The starting design was a 69-residue helical minibinder set against a TlpA-like thiol:disulfide interchange protein from Lysinibacillus. All the structures and binding effects described here came from computation, not from measurement.

Target sequence: MIDNNLRFLKRLEPLQIGDFLNNGTVDSISDVKLYEYIDDYLLVFFFSTACSGCLPVIEALKDFIDKRPNANTIVLFDSPTENVEFLKEYYSNKTTVYQMKHRDMEKVFNVSATPSIFLLNSVGQILFTQIGHHGKTFDQIEKLLLSIVSEKEV

Starting binder: MRFISDEQFERFVERVLRYMREQGSDTLSAIDSLKFIYALEKEYGLSAEQAAEVFIAIMEEIERRQRAQ

In silico complex, binder last:
């Protein structure tokens, strides 16, 4: 009884800092899982074509990648194949882009909204998360990344 | 200033209008807008800022033509 009610309520709650983003399959063809892309960290982006708020984040990520071409990023995109291929080219093939249906974002990753942004540490724990666009998002991400790099170098 | 010729501008306006008619829509999705801006960058050698400015002018011209009907 209580477990059924908790499962219903859990479907309504977004992921928070301190939670783990599930190590789900990101490409069903190759059966590659999300955590295979983690090194010291991973930036994960969920976008969709139907998402009007995704454009500012898509563009901000372009600027970020241009300045930091070695940044460890992955994009999961609910869009037809042609748009997935466009986005790969748009990012100059410096980030991994996989097609992922919104239903699988919900079922596999517990992500119900786009755009959704996650910064994961080396074990897949969420250090930063955001739904939607915010003008300071990438400034906050850069600050956190500097902290991660500084700790490793000590 | 448009950073492209009047002929190039008119051609691109017609390109966007054709696409919108094919989609049956008076508006563009966010991803479609990004594709057109990127096309302006690549085809005319524009910066991202210049391409976005040109695209805004293109959409303003399309709006003016639709209101004139």
């Amino acid at each position: 009884m209580i477990d059924n009610n908790l499962r219903f309520l859990k479907r309504l709650e977004p992921l928070q800092i301190g939670d783990f983003l599930n190590n789900g399959t990101v490409d069903s063809i190759s059966d590659v899982k999300l955590y295979e892309y983690i090194d010291d960290y991973l930036l994960v982006f969920f976008f969709s074509t139907a998402c009007s708020g995704c454009l500012p984040v898509i563009e901000a990520l372009k600027d970020f990648i241009d300045k930091r071409p070695n940044a460890n990023t992955i994009v999961l995109f609910d869009s037809p194949t042609e748009n997935v291929e466009f986005l790969k080219e748009y990012y100059s093939n410096k980030t991994t882009v996989y097609q992922m249906k919104h239903r699988d974002m919900e079922k596999v990753f517990n992500v119900s909204a786009t755009p959704s942004i996650f910064l994961l540490n080396s074990v897949g724990q969420i250090l930063f998360t955001q739904i939607g666009h915010h003008g300071k998002t990438f400034d906050q991400i850069e600050k956190l990344l500097l902290s991660i790099v500084s700790e490793k170098e000590v | 200033m448009r950073f492209i010729s009047d002929e190039q501008f008119e051609r691109f306006v017609e390109r966007v209008l054709r696409y919108m008619r094919e989609q049956g829509s008076d508006t563009l999705s966010a991803i479609d807008s990004l594709k057109f801006i990127y096309a302006l960058e690549k085809e005319y050698g524009l910066s991202a800022e210049q391409a976005a400015e040109v695209f805004i002018a293109i959409m303003e011209e399309i709006e003016r033509r639709q209101r004139a009907q």

The binder met the target through its second helix. Its Ala30 touched the target's Leu55, while its Ile31 rested against Phe77, Asn83 and Phe86 and its Leu34 against Leu55, Phe86 and Tyr90. The binder's Lys35 lay on the target's Phe86 and hydrogen-bonded to Asn83, and its Tyr38 reached Phe86, Glu89 and Tyr90. This design was the first running best.

The modeled complex suggested that L34Q/K35E greatly loosened binding relative to the running best. The mutant could not be placed reliably on the target. Glutamine probably suited the greasy target surface of Leu55, Phe86 and Tyr90 poorly, and glutamate could not donate the hydrogen bond that lysine had offered the target's Asn83.

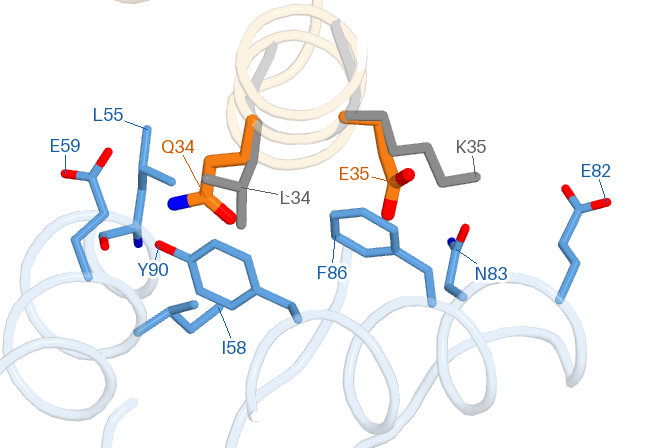
L34Q/K35E laid onto the earlier design's pose near the target's Leu55, Asn83, Phe86 and Tyr90, with old side chains gray, new ones orange and target residues blue. These views use one predicted model apiece and draw its polar contacts as dashes; the text goes by what most predictions agree on, which may be fewer bonds.

What I31V/L34F did to predicted binding was weaken it sharply. Again no trustworthy complex emerged. Both changes kept the binder hydrophobic, which suggested that shape mattered too: valine shortened the side chain facing the target's Phe77, and phenylalanine put a rigid ring where leucine had fitted.

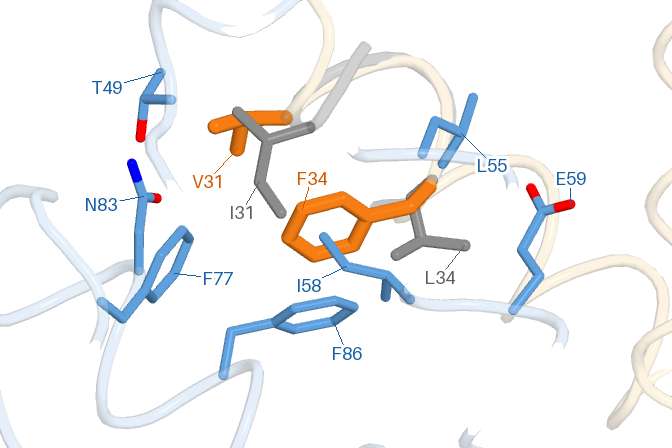
I31V/L34F with the target's Leu55, Phe77, Asn83 and Phe86.

The model said that A30L/Q50E greatly strengthened the interface. Where alanine had touched only the target's Leu55, leucine also reached Thr49, Cys54 and Ile58. The binder's position 50, in the third helix, made no lasting contact before or after, so the added nonpolar packing was the likelier cause.

Elsewhere, the binder's Ser33 met the target's Leu55, and its Glu41 formed a salt bridge with the target's Lys62, though close to the like-charged Asp66. The binder's Leu34 left Phe86, and its Lys35 lost the hydrogen bond to Asn83. This mutant became the running best.

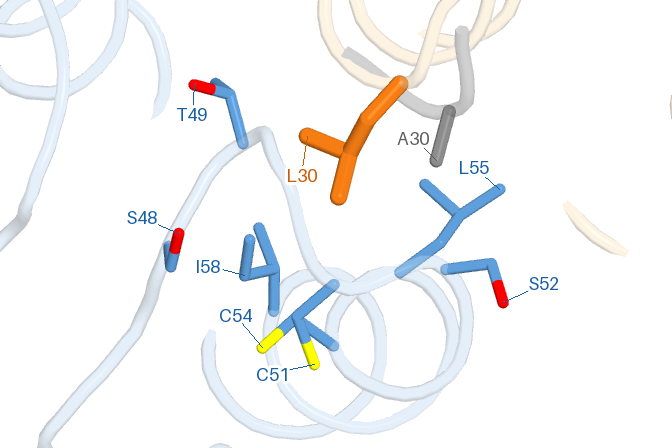
A30L with the target's Thr49, Cys54, Leu55 and Ile58.

L30N/K35H yielded a binder expected to grip the target far less firmly than the running best. Histidine kept lysine's contact with the target's Phe86. Asparagine, however, traded all of leucine's packing for a hydrogen bond to the backbone of the target's Cys51. A polar group must shed water to make such a bond, and it probably could not repay the lost hydrophobic burial.

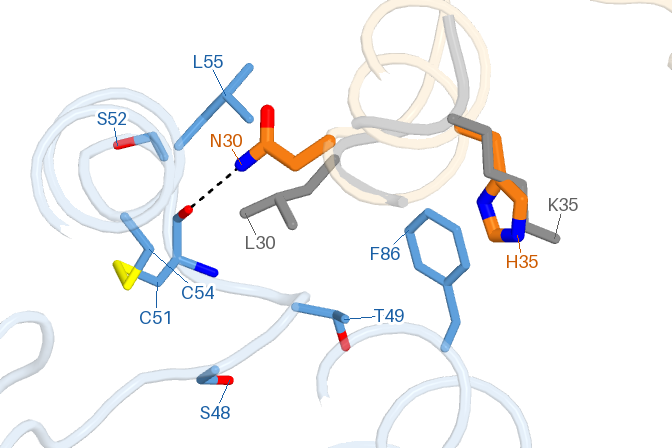
L30N/K35H with the target's Cys51, Cys54, Leu55 and Phe86.

Carrying I31V/A52M, the binder was predicted to bind worse than the running best. Valine still touched the target's Asn83 but no longer reached Phe86. Methionine extended alanine's contact with the target's Glu59 to Leu55 and Pro56. Meanwhile the binder's Leu30 lost the target's Thr49 and Leu55, and its Tyr38 lost a hydrogen bond that it made to Glu89 in the running best. New contacts around the third helix apparently did not make up for those losses.

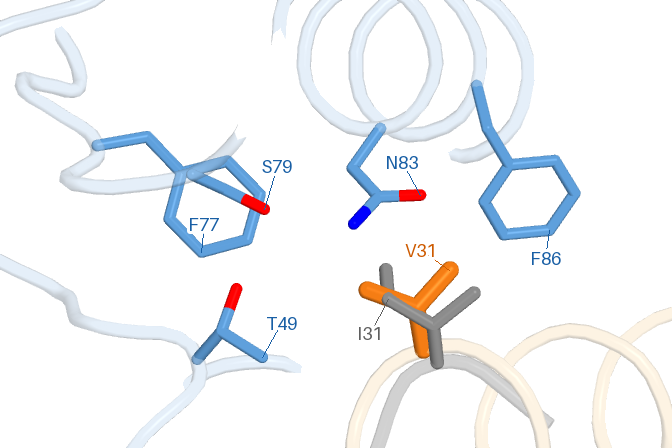
I31V with the target's Phe77, Asn83 and Phe86.

The L34A/Y38D mutant was classed as strongly affinity-reducing in the prediction. Its position on the target was uncertain. Alanine removed most of a side chain that had touched the target's Leu55, Ile58 and Tyr90. Aspartate replaced a ring lying against Phe86 and Tyr90, and it may also have repelled the target's Glu89, tyrosine's hydrogen-bond partner.

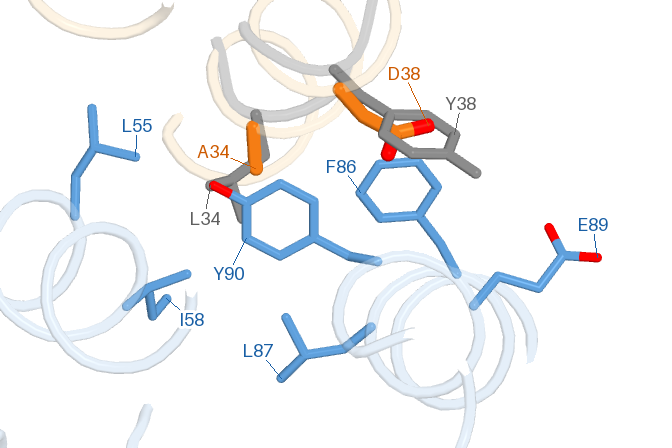
L34A/Y38D with the target's Leu55, Ile58, Phe86, Glu89 and Tyr90.

The modeled complex indicated that I31F/S33A loosened binding considerably. Phenylalanine kept the target's Asn83 and Phe86 and added Thr49, Ile58 and Phe77, while alanine lost serine's touch on Leu55. The binder also settled differently, and its Leu30 came away from the target's Thr49, Cys54 and Ile58. The ring may have competed with that leucine for space, so that a residue gained contacts at its neighbor's expense.

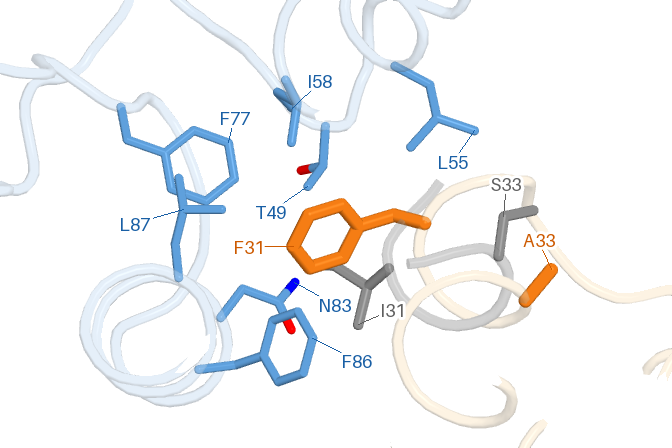
I31F/S33A with the target's Thr49, Leu55, Ile58, Phe77 and Phe86.

The computed effect of L34G/K35V was to weaken binding severely. No dependable binding mode was found. Glycine left nothing to cover the target's Leu55, Ile58 and Tyr90, and valine had less reach than the lysine lying along Phe86. Both residues also favor helices less than those they replaced, which may have unsettled the binder's second helix.

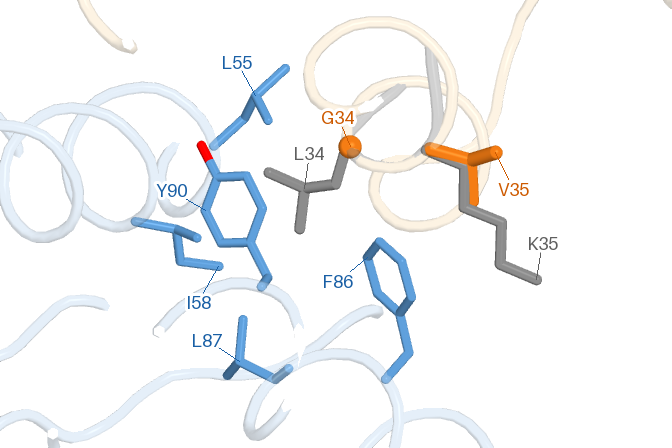
L34G/K35V laid onto the earlier design's pose, with the target's Leu55, Ile58, Phe86 and Tyr90.

According to the model, S33V/E41Q greatly weakened the interface. This mutant also lacked a credible pose. Neutral glutamine would have eased any repulsion from the target's Asp66, but at the price of the salt bridge to Lys62. Branched valine may also have fitted badly where serine had met the target's Leu55.

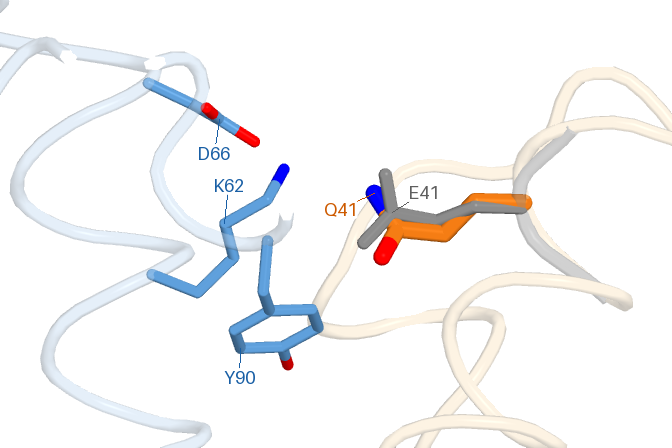
E41Q laid onto the earlier design's pose, with the target's Lys62, Asp66 and Tyr90.

L17M/Y19F gave a binder predicted to grip about as firmly as the running best. Both changes were conservative and lay in the first helix, where neither the old nor the new side chains had any lasting contact with the target. They were not carried forward.

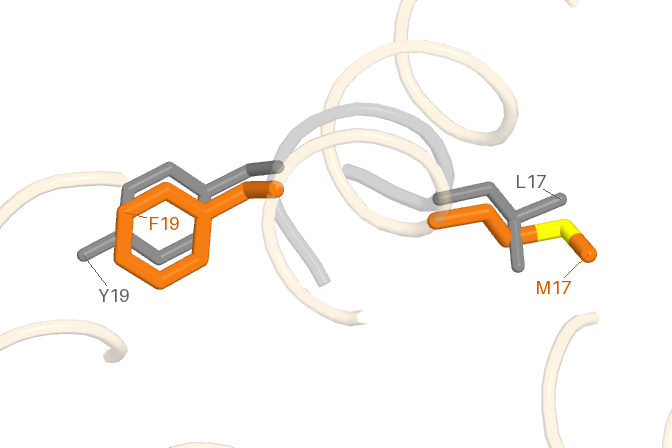
L17M/Y19F, with no target residue close enough to be drawn.

With I31G/L34I, the binder was expected to bind far worse than the running best. The model could not settle on a complex. Glycine removed the side chain that had met the target's Asn83 and Phe86. Isoleucine matches leucine in size but branches nearer the backbone, so it may have fitted differently against the target's Leu55, Ile58 and Tyr90.

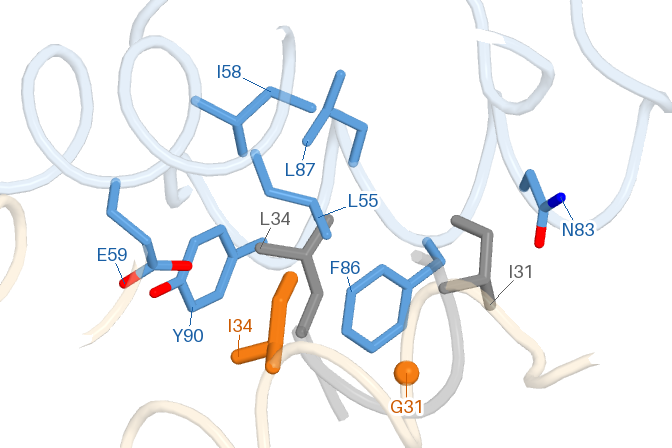
I31G/L34I with the target's Leu55, Ile58, Asn83, Phe86 and Tyr90.

The prediction classed Y19F/V54A as affinity-enhancing. Neither binder position held a contact with the target before or after, and the only addition was between the binder's Ile37 and the target's Glu59, so the contacts explained little. Y19F had made no apparent difference alongside L17M, which hinted that V54A adjusted the binder's own packing, but that change was never tested alone. This mutant became the running best.

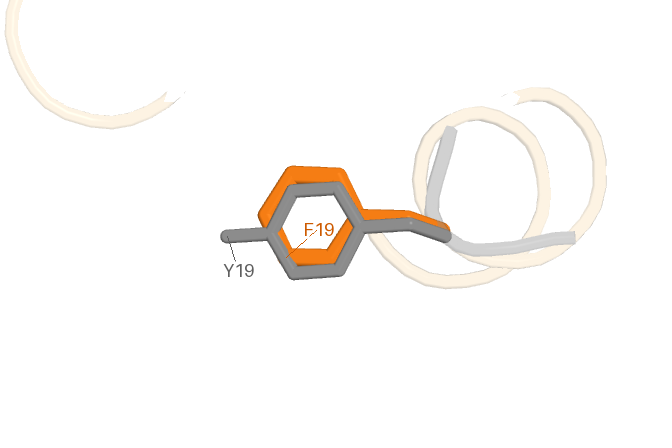
Y19F, with no target residue near enough to appear.

The modeled complex pointed to much looser binding for I31T/I37Q than for the running best. Its placement was unreliable. Threonine offered a smaller, more polar surface to the target's Phe86, and glutamine replaced the isoleucine that had leaned on the target's Glu59. The loss of nonpolar bulk at either site could have been responsible.

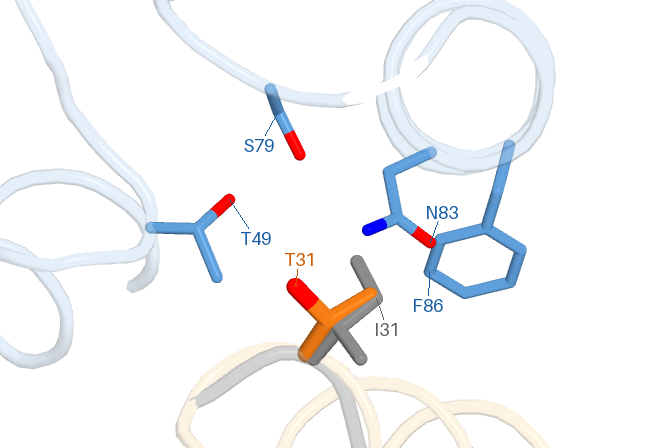
I31T with the target's Thr49, Asn83 and Phe86.

What L30Q/L34V did to computed binding was weaken it greatly. Glutamine hydrogen-bonded to the backbone of the target's Ser52, Cys54 and Leu55, but lost leucine's contact with Thr49 and Ile58. Valine kept its predecessor's partners and added the target's Phe86. The binder moved, however, and its Ile37 left Glu59, its Tyr38 lost the hydrogen bond to Glu89, and its Glu41 lost the salt bridge to Lys62. As with asparagine, polar bonds at binder position 30 seemed a poor substitute for packing.

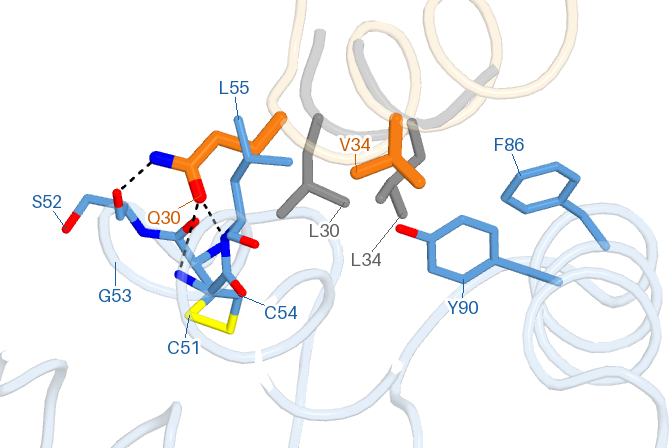
L30Q/L34V with the target's Ser52, Cys54, Leu55, Phe86 and Tyr90.

The model said that A48G/A52L weakened the interface by a wide margin. The binder's Ala48 had rested against the target's Lys62 and Asp63, whereas glycine made only a backbone hydrogen bond to Asp63. At position 52, alanine had just grazed the target's Glu59, and leucine, like methionine before it, also reached Leu55 and Pro56. The binder's Leu30 lost the target's Cys54, its Ile37 moved from Glu59 to Leu55, and its Tyr38 lost the bond to Glu89. Bulk at position 52 may have wedged the second helix out of its best fit.

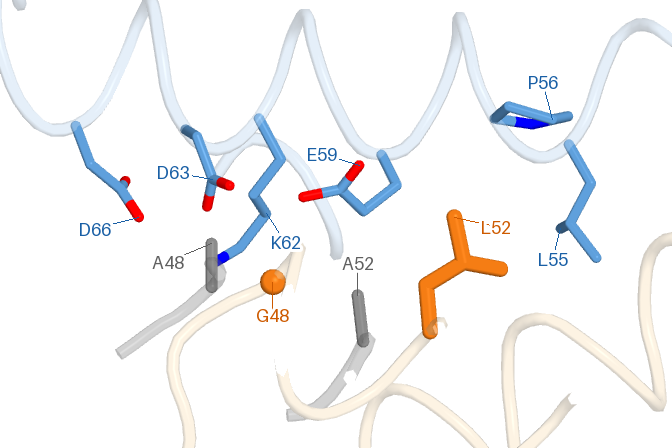
A48G/A52L with the target's Leu55, Pro56, Glu59, Lys62 and Asp63.

E49R/I56R yielded a binder predicted to grip the target more firmly than the running best. The binder's Glu49 had sat near the like-charged target residue Asp63, and arginine removed that pairing while only brushing the aspartate. The binder's Ile56 had made no lasting contact, but arginine there formed a salt bridge with the target's Glu59. Both changes plausibly suited this acidic stretch, though their shares could not be separated. The mutant became the running best.

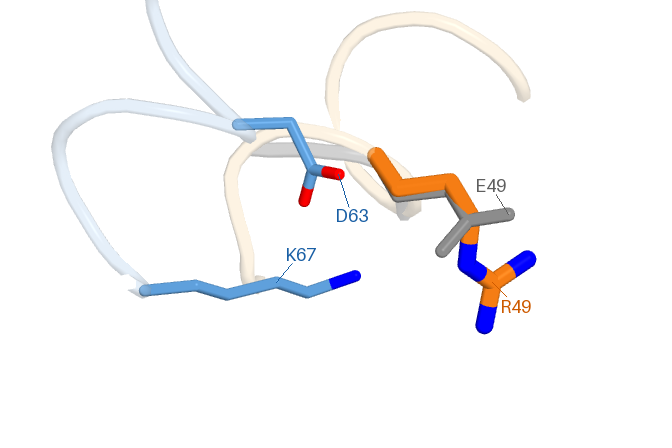
E49R with the target's Asp63 and Lys67.

That design, carrying Y19F/A30L/E49R/Q50E/V54A/I56R, was the best overall. Its interface was modeled with confidence, and it was predicted to bind far better than the start.

Final binder: MRFISDEQFERFVERVLRFMREQGSDTLSLIDSLKFIYALEKEYGLSAREAAEAFRAIMEEIERRQRAQ

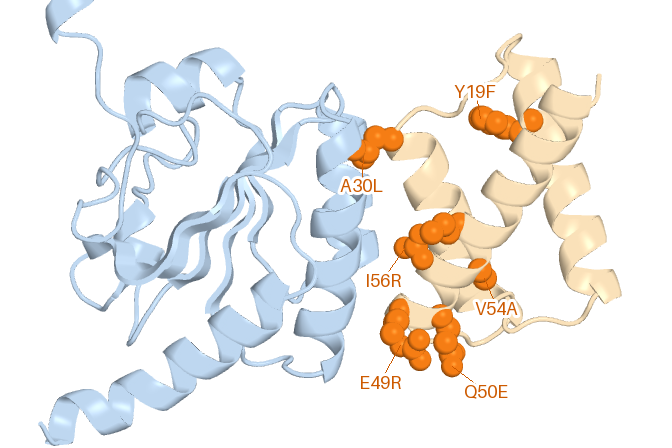
The whole final complex, with the target pale blue, the binder pale orange and the side chains that differ from the start as orange spheres.

The predictions favored a closely fitted hydrophobic core on the binder's second helix: Leu30 against the target's Thr49, Cys54, Leu55 and Ile58, Ile31 against Asn83 and Phe86, and Leu34 against Leu55, Ile58 and Tyr90. Beside it, the binder's Lys35 and aromatic Tyr38 covered Phe86, with the tyrosine also hydrogen-bonding to Glu89, and its Ile37 rested on Glu59. Around that core they favored complementary charge, with the binder's Glu41 facing the target's Lys62 and its Arg49 and Arg56 facing Asp63 and Glu59. Small alanines were preferred at binder positions 48 and 52.

Because changes came in pairs, the warnings for single positions remained inferences. The predictions argued against polar side chains at binder position 30, any of the tested replacements at 31 or 34, glycine in the contacting helices, bulk at 52, and acidic residues facing the target's carboxylates. Extra contacts tended not to pay when they came with the loss of those made by the binder's Leu30 and Tyr38.